The target is a YCII-related domain-containing protein from Bacteria, and the binder is a nanobody; each chain is numbered sequentially as shown.

Target sequence: MKFVCLGYIDASMWESLPKEEAEKAMEECMAYDNELRKGGNFAGGGALDAPQNGVTLRHQAGQVRVTDGPYTETKEQIGGILLLEARDLNHAIQLMTKHPGVRMGPFEIRPADEAMNLQILEISERLAKETNEI
Starting nanobody sequence: EVQLVESGGGLVQPGGSLRLSCAASGRTSSVYKYGWFRQAPGKGRELVASILTKNGKTYYPDSVEGRFTISRDNAKRMVYLQMNSLRAEDTAVYYCAAKESSSIWGLFDYWGQGTQVTVSS

Predicted starting complex, target first:
Amino acid sequence: MKFVCLGYIDASMWESLPKEEAEKAMEECMAYDNELRKGGNFAGGGALDAPQNGVTLRHQAGQVRVTDGPYTETKEQIGGILLLEARDLNHAIQLMTKHPGVRMGPFEIRPADEAMNLQILEISERLAKETNEI
Amino acid sequence: EVQLVESGGGLVQPGGSLRLSCAASGRTSSVYKYGWFRQAPGKGRELVASILTKNGKTYYPDSVEGRFTISRDNAKRMVYLQMNSLRAEDTAVYYCAAKESSSIWGLFDYWGQGTQVTVSS
């Protein structure tokens, strides 16, 4: 089963760390990601840029409008995403409890909707065949 | 490369005020964020204020919220820290710092020499 893990961070706490400690913490996280890869538990992921460098698209009054910044401003902001492969939610919790990144902020773990994802794939494949007319 | 020089530190009584200044030079157009840090003897370094160069958004920890104000004069390439209602626990070396990376994982790359602030009756 696939799980989305959202890693949150308080940037001010991170920036207050001595450089050597911050670098060590990052190395520990990368080392654990490699353990997840060896176990077949890492399906993807990456670090995100600051929320201020993002944009929000919203449909309003028949038009799509673009605004700078995140949809919601919070004290803790998403700093990274990890796509996890685990047997079930309990296994996902066991794997992520060991992730060094939990010391830098909370992780939100959400199961993928596998039934909906299968339906989405079937619809997408049907539509792709229809656009390949003749 | 960014160079930072602090000034304005000194001795002040509890309840008093000081204004710290930071003169920035070099490639200041590349700076994403300026911050003020402090470090008391035997303590870790603490961020006490920051300001984004893009939109002027500020941040303060609870320990100084309402007492400290960071501001910036881009034309003069100056960053300021107004410190009011000073307490003995505010005694520290204060550092100006600049961060080029926009990543929330980025760290402050450039640091001033520090200026001593002593709050003592």

The structures and binding effects described here are computed estimates, and only experiments could confirm them.

The first round combined L52F and S103K. In the starting design, the baseline here, the binder's Leu52 sat in the second binding loop (CDR2) and lay against the target's Gln52. The binder's Ser103, in the third loop (CDR3), made only slight contact with the target's Asp49 and Ala50. With both mutations, computed binding went down, and the baseline stayed as it was. The model gave no reliable placement for the new side chains, so there were no contacts to explain the drop. A lysine near Asp49 looks reasonable on charge alone, which shows that a plausible pairing is no guarantee of a better prediction.

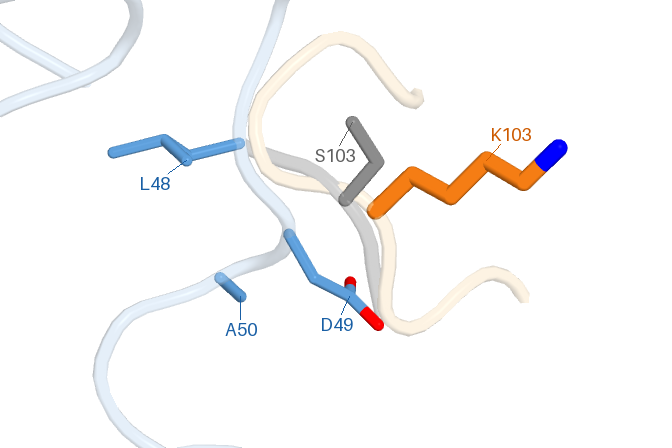
S103K near the target's Leu48, Asp49 and Ala50, with the old side chain in gray, the new one in orange and the target's residues in blue. In every panel, a dashed line is a polar contact in that particular model; the text counts only contacts that most of the models share.

The second round paired Y32F with L52F. The binder's Tyr32, in the first loop (CDR1), formed a hydrogen bond with the target's Gln52, the same residue that the binder's Leu52 rested against. Computed binding was essentially unchanged, so neither mutation was carried forward. Phe32 now lay against the target's Ala50, while Phe52 kept the contact with Gln52. Phenylalanine lacks tyrosine's hydroxyl, so the hydrogen bond was lost; the new nonpolar contact may have made up for it.

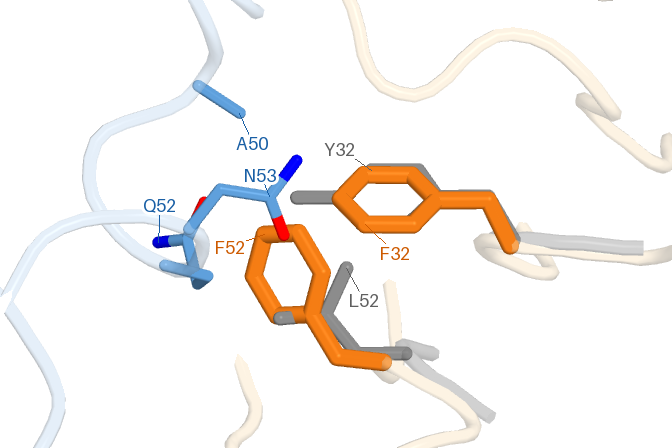
Y32F and L52F beside the target's Ala50, Gln52 and Asn53.

The third round changed three CDR3 residues: S102D, S103K and F108I. The binder's Ser102 had a hydrogen bond to the target's Asn53, Ser103 made slight contact with Asp49 and Ala50, and Phe108 lay against Glu15. Computed binding went up by a large margin, and all three mutations entered the baseline. Lys103 now formed a salt bridge with the target's Asp49. Ile108 stayed against Glu15, with a hydrogen bond between the two backbones, while Asp102 made only light contact with its surroundings. Elsewhere, the binder's Leu52 shifted from Gln52 to Tyr71, and Lys57 lost its salt bridge with Glu73. The opposite charges of Lys103 and Asp49 probably helped, but the three mutations were not tested separately.

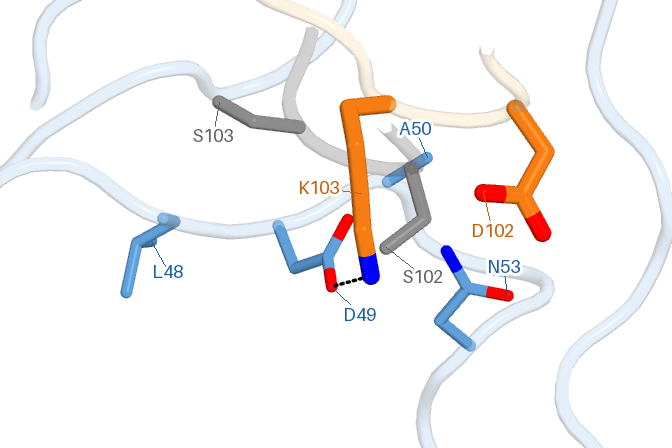
S102D and S103K near the target's Leu48, Asp49, Ala50 and Asn53.

The fourth round tried D102S with W105L. The binder's Asp102 only grazed the target's Asp49, Ala50, Gln52 and Asn53. Trp105 was far more engaged: it lay against Ile9, Trp14, Met26, Ala47, Gly79 and Met104, its backbone hydrogen-bonded to Trp14, and its side chain hydrogen-bonded to the backbone of Gly79. Computed binding went down sharply, and the baseline was kept. No trustworthy pose came with the pair. Leucine is smaller than tryptophan and cannot form a side-chain hydrogen bond, which may account for much of the loss, though D102S could have contributed.

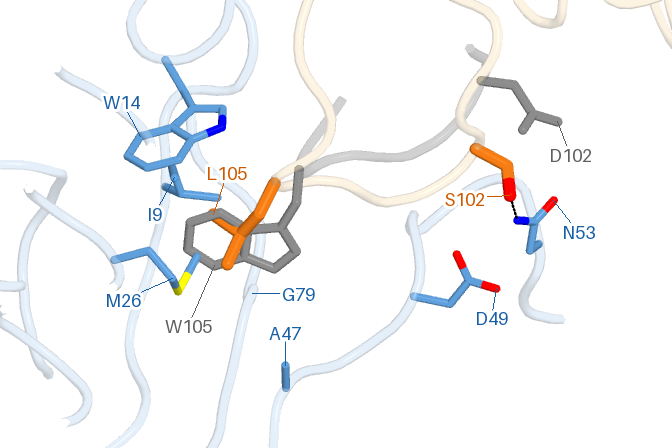
W105L and D102S among the target's Ile9, Trp14, Met26, Ala47, Asp49, Asn53 and Gly79.

The fifth round made D102S, K103S and I108Y together. In the baseline, Asp102 touched its neighbors lightly, Lys103 held its salt bridge with the target's Asp49, and Ile108 lay against Glu15 while sharing a backbone hydrogen bond with it. Computed binding fell a long way, and none of the three was kept. The model could not place the changed residues with confidence. Serine has no charge to offer Asp49, so losing the salt bridge is one likely contributor among the three changes.

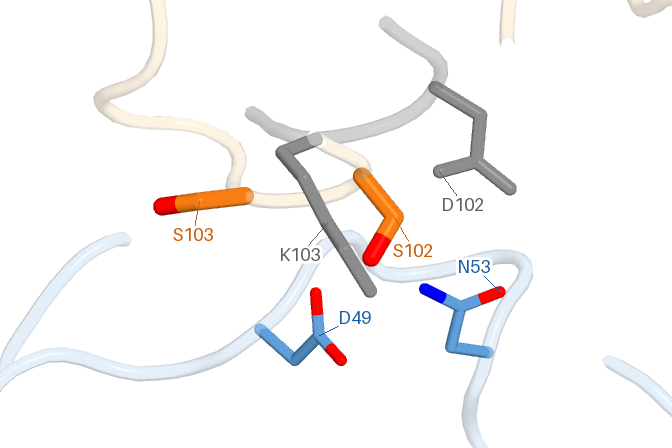
D102S and K103S beside the target's Asp49 and Asn53.

In the sixth round, K99T was joined to W105R. The binder's Lys99, in CDR3, formed a salt bridge with the target's Glu15, and Trp105 held the broad set of contacts already described. Computed binding dropped by a large amount, leaving the baseline in place. Again there was no dependable pose to read. Threonine cannot replace lysine's charge, and arginine puts a charge where a large aromatic ring had met mostly nonpolar residues; either change could have hurt.

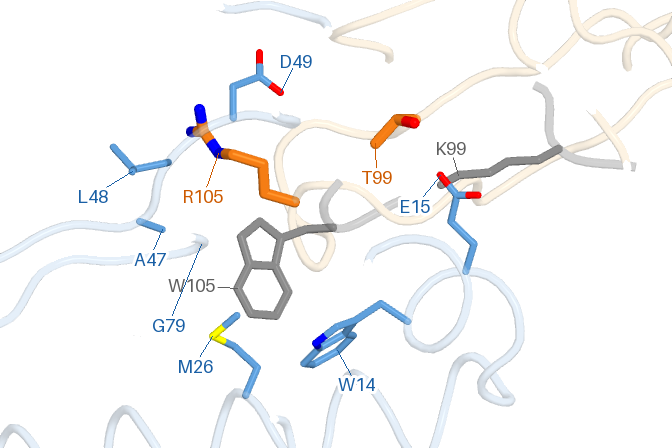
W105R and K99T near the target's Trp14, Glu15, Met26, Ala47, Leu48, Asp49 and Gly79.

The seventh round tested L52M and I108K. Leu52 of the binder rested against the target's Tyr71, and Ile108 against Glu15, with the backbone hydrogen bond alongside. The outcome was a steep fall in computed binding, so the baseline did not change. The predicted placement was too uncertain to show new contacts. On charge alone, a lysine facing Glu15 might seem attractive, so the contacts do not explain this result.

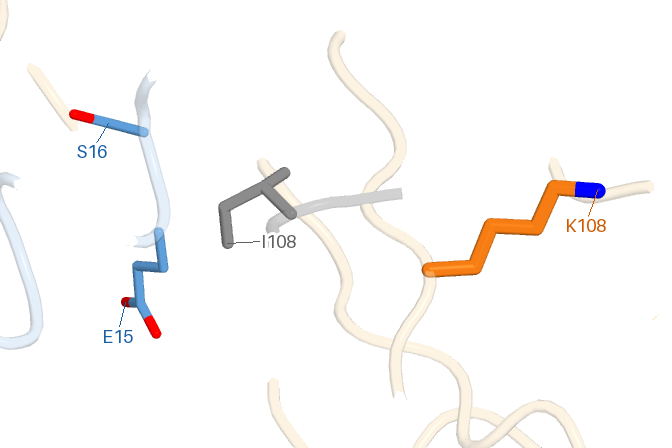
I108K, laid onto the earlier design's pose, beside the target's Glu15 and Ser16.

The eighth round put Y59H together with I108Q. The binder's Tyr59, in CDR2, lay against the target's Glu73, while Ile108 kept its place at Glu15. Computed binding went down strongly, and both mutations were dropped. No reliable new contacts emerged. Glutamine is polar where isoleucine is nonpolar, and histidine has a smaller ring than tyrosine; the pair leaves open which change mattered more.

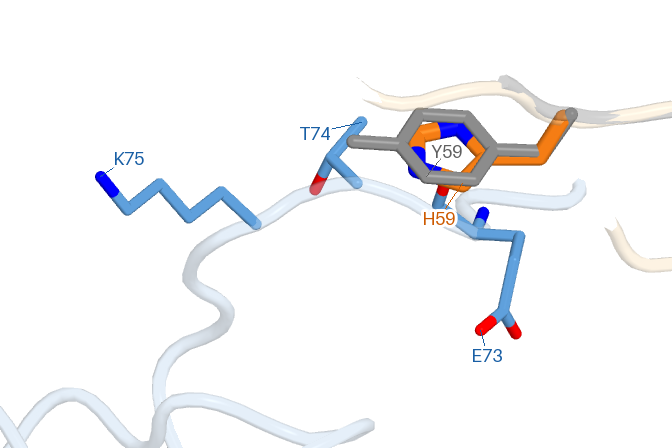
Y59H, laid onto the earlier design's pose, near the target's Glu73, Thr74 and Lys75.

The ninth round changed D102T, I104V and G106K, all in CDR3. Asp102 made its light contacts, the binder's Ile104 lay against the target's Ile9, Asp49, Ala50 and Gln77, and Gly106 just brushed Trp14 and Glu15. Computed binding was far lower, and the baseline stood. The model offered no pose firm enough to interpret. Replacing glycine, which has no side chain, with long lysine may have crowded the loop, but the other two mutations could also be responsible.

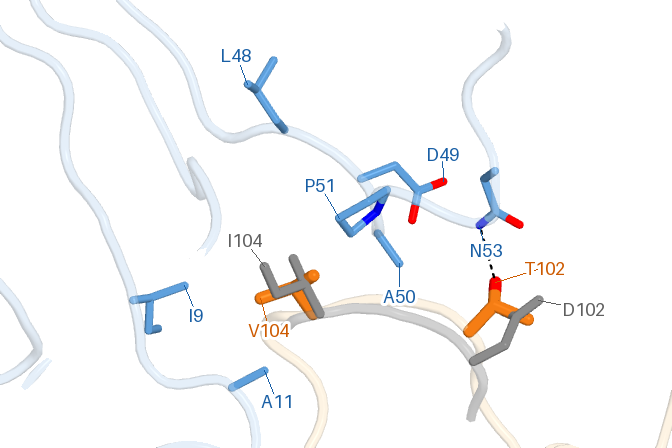
I104V and D102T near the target's Ile9, Ala11, Leu48, Asp49, Ala50, Pro51 and Asn53.

The tenth round combined S50V in CDR2 with L107F in CDR3. The binder's Ser50 touched the target's Tyr71 and Glu73 only lightly, whereas Leu107 lay against Trp14, Glu15, Lys19 and Ala22. Computed binding went down greatly, and neither mutation was retained. The new side chains had no confident placement. Phenylalanine is bulkier than leucine and may have fitted poorly at position 107, although S50V was not ruled out as the cause.

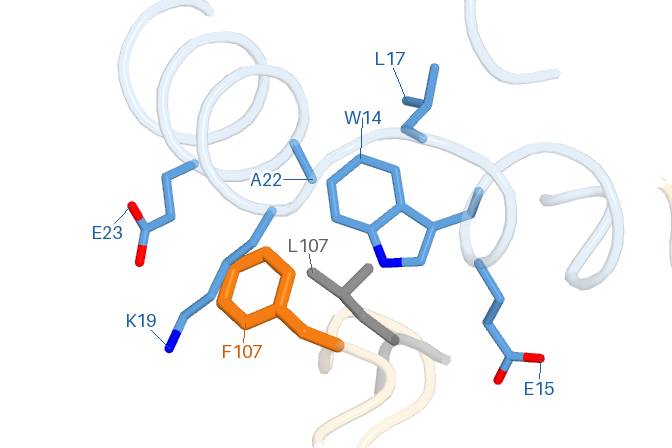
L107F among the target's Trp14, Glu15, Leu17, Lys19, Ala22 and Glu23.

The eleventh round brought L52F together with D102L. Leu52 lay against the target's Tyr71, and Asp102 still made only slight contact with Asp49, Ala50, Gln52 and Asn53. The result was a large decrease in computed binding, and the baseline was unchanged. No settled pose was available. D102L swaps a charged side chain for a nonpolar one, a plausible source of trouble, but Asp102's light contacts do not show why it would matter so much.

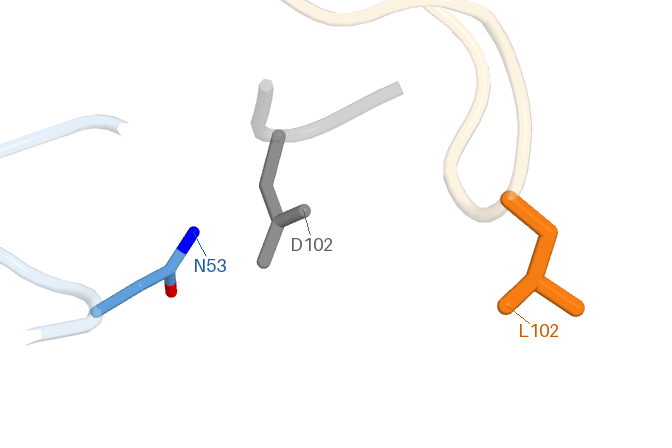
D102L, laid onto the earlier design's pose, beside the target's Asn53.

The twelfth round paired Y59F with W105M. Tyr59 rested against the target's Glu73, and Trp105 had its wide contact surface plus the hydrogen bonds to Trp14 and Gly79. Computed binding declined steeply, so the baseline was retained. The contacts of the new residues could not be read with confidence. Methionine is nonpolar but lacks both an aromatic ring and a hydrogen-bonding group like tryptophan's, which probably counted against it; the share due to Y59F is unknown.

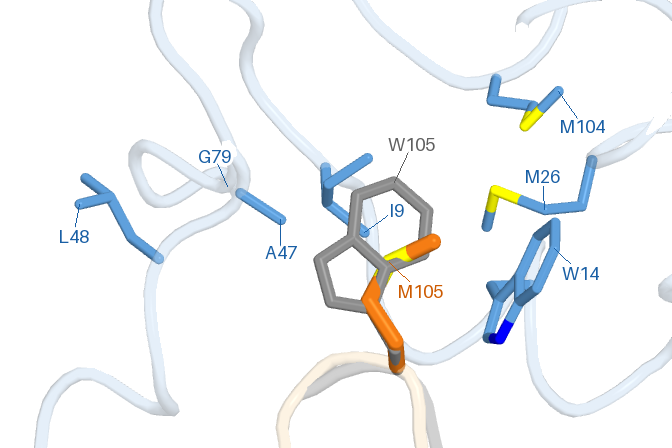
W105M among the target's Ile9, Trp14, Met26, Ala47, Leu48, Gly79 and Met104.

The thirteenth round made Y32F and I104L. The binder's Tyr32 was hydrogen-bonded to the target's Gln52, and Ile104 lay against Ile9, Asp49, Ala50 and Gln77. Computed binding rose by a large margin, and both mutations joined the baseline. Phe32 now lay against Tyr71. Leu104 kept its contacts with Ile9, Asp49 and Ala50, gave up Gln77, and gained a hydrogen bond from its backbone to Asp49. Leucine and isoleucine are equally greasy but differently branched, so a better fit at position 104 may have helped, with an unknown share belonging to Phe32.

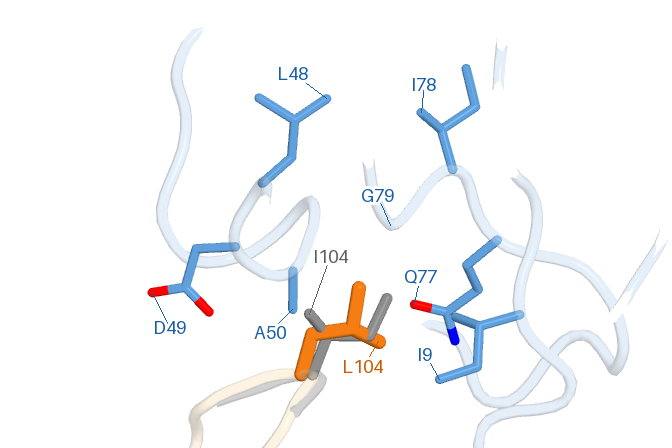
I104L near the target's Ile9, Leu48, Asp49, Ala50, Gln77, Ile78 and Gly79.

The fourteenth round tried L52F with S101N. Leu52 lay against the target's Tyr71, while the binder's Ser101, in CDR3, had no steady contact with the target. Computed binding went up, and both mutations were carried forward. Phe52 reached Glu73 as well as Tyr71, and Phe32 regained contact with Gln52. Asn101 still had no steady contact. The larger aromatic ring at position 52 likely helped by covering more of the target, though S101N was never tested alone.

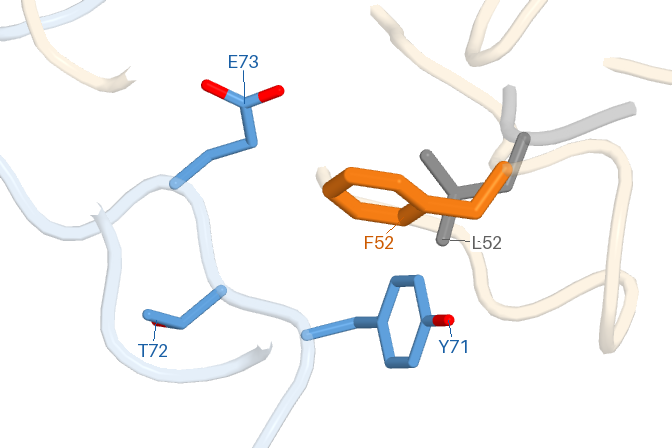
L52F beside the target's Tyr71, Thr72 and Glu73.

The fifteenth round combined F52V and L104I. Phe52 lay against the target's Tyr71 and Glu73; Leu104 lay against Ile9, Asp49 and Ala50, with its backbone hydrogen bond to Asp49. Computed binding fell sharply, and the baseline was kept. This time the new contacts could be read. Val52 had no steady contact with the target, and Ile104 touched Gln77 again but lost the hydrogen bond to Asp49. Valine is probably too small to replace phenylalanine's contacts, while the change at position 104 may have added to the loss.

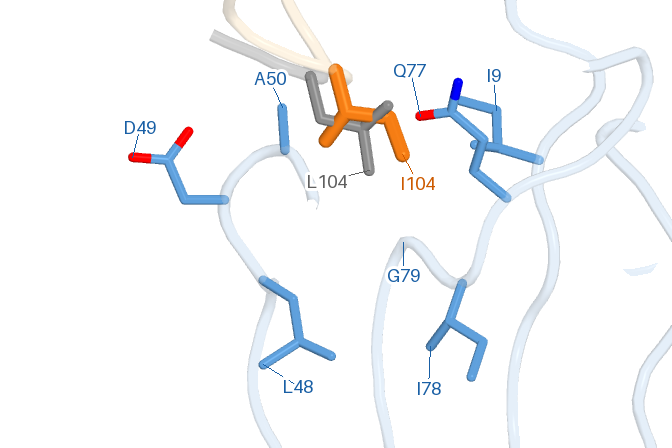
L104I near the target's Ile9, Leu48, Asp49, Ala50, Gln77, Ile78 and Gly79.

The best design overall was therefore the one from the fourteenth round, which differs from the start by Y32F, L52F, S101N, S102D, S103K, I104L and F108I. Its computed binding was far better than the starting design's.

Final nanobody sequence: EVQLVESGGGLVQPGGSLRLSCAASGRTSSVFKYGWFRQAPGKGRELVASIFTKNGKTYYPDSVEGRFTISRDNAKRMVYLQMNSLRAEDTAVYYCAAKENDKLWGLIDYWGQGTQVTVSS

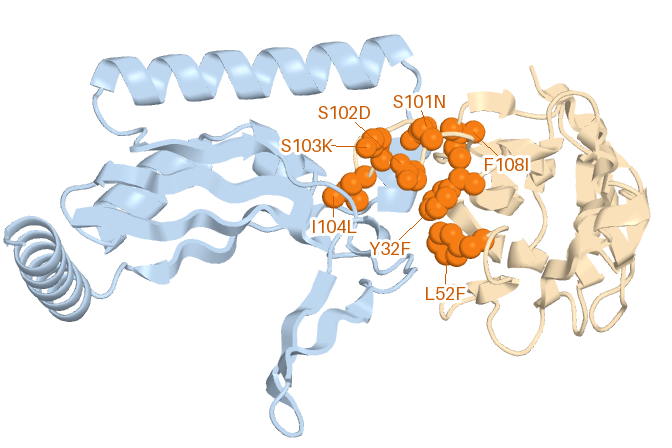
The whole final complex, with the target in pale blue, the binder in pale orange, and the side chains that differ from the start as orange spheres.

What the predictions favor for this target is a large aromatic anchor surrounded by nonpolar and positively charged side chains. At position 105, they favor tryptophan, which meets the target's Ile9, Trp14, Met26, Gly79 and Met104. Leucine, arginine and methionine all fared much worse there, though always alongside another mutation.

Around that anchor, leucine is favored at 104 and 107, and isoleucine at 108. Valine at 104, phenylalanine at 107, and tyrosine, lysine or glutamine at 108 all appeared in losing combinations. Isoleucine at 104 served an earlier baseline, so it is better seen as second choice than as forbidden. Phenylalanine is favored at 52, against Tyr71 and Glu73, but only in the right company, since it also appeared in losing pairs. Phenylalanine at 32 was neutral in one pair and part of a large gain in another. Tyrosine at 59 is the safer choice, as histidine and phenylalanine both came with losses.

The target also presents acidic residues that suit lysines: Glu15 and Glu73 for Lys33, Glu15 for Lys99, and Asp49 for Lys103. Charge needs the right setting, however. Lys103 was part of a loss in the first round and a large gain in the third, and lysine at 108 did not help despite facing Glu15. Aspartate at 102 is favored over serine, threonine and leucine, although its contacts do not fully explain why.

The main things to avoid are shrinking or charging position 105, removing the lysines at 99 and 103, and adding a bulky side chain at Gly106. Because nearly every round mixed mutations, these remain predicted preferences, and testing the changes one at a time would sharpen them.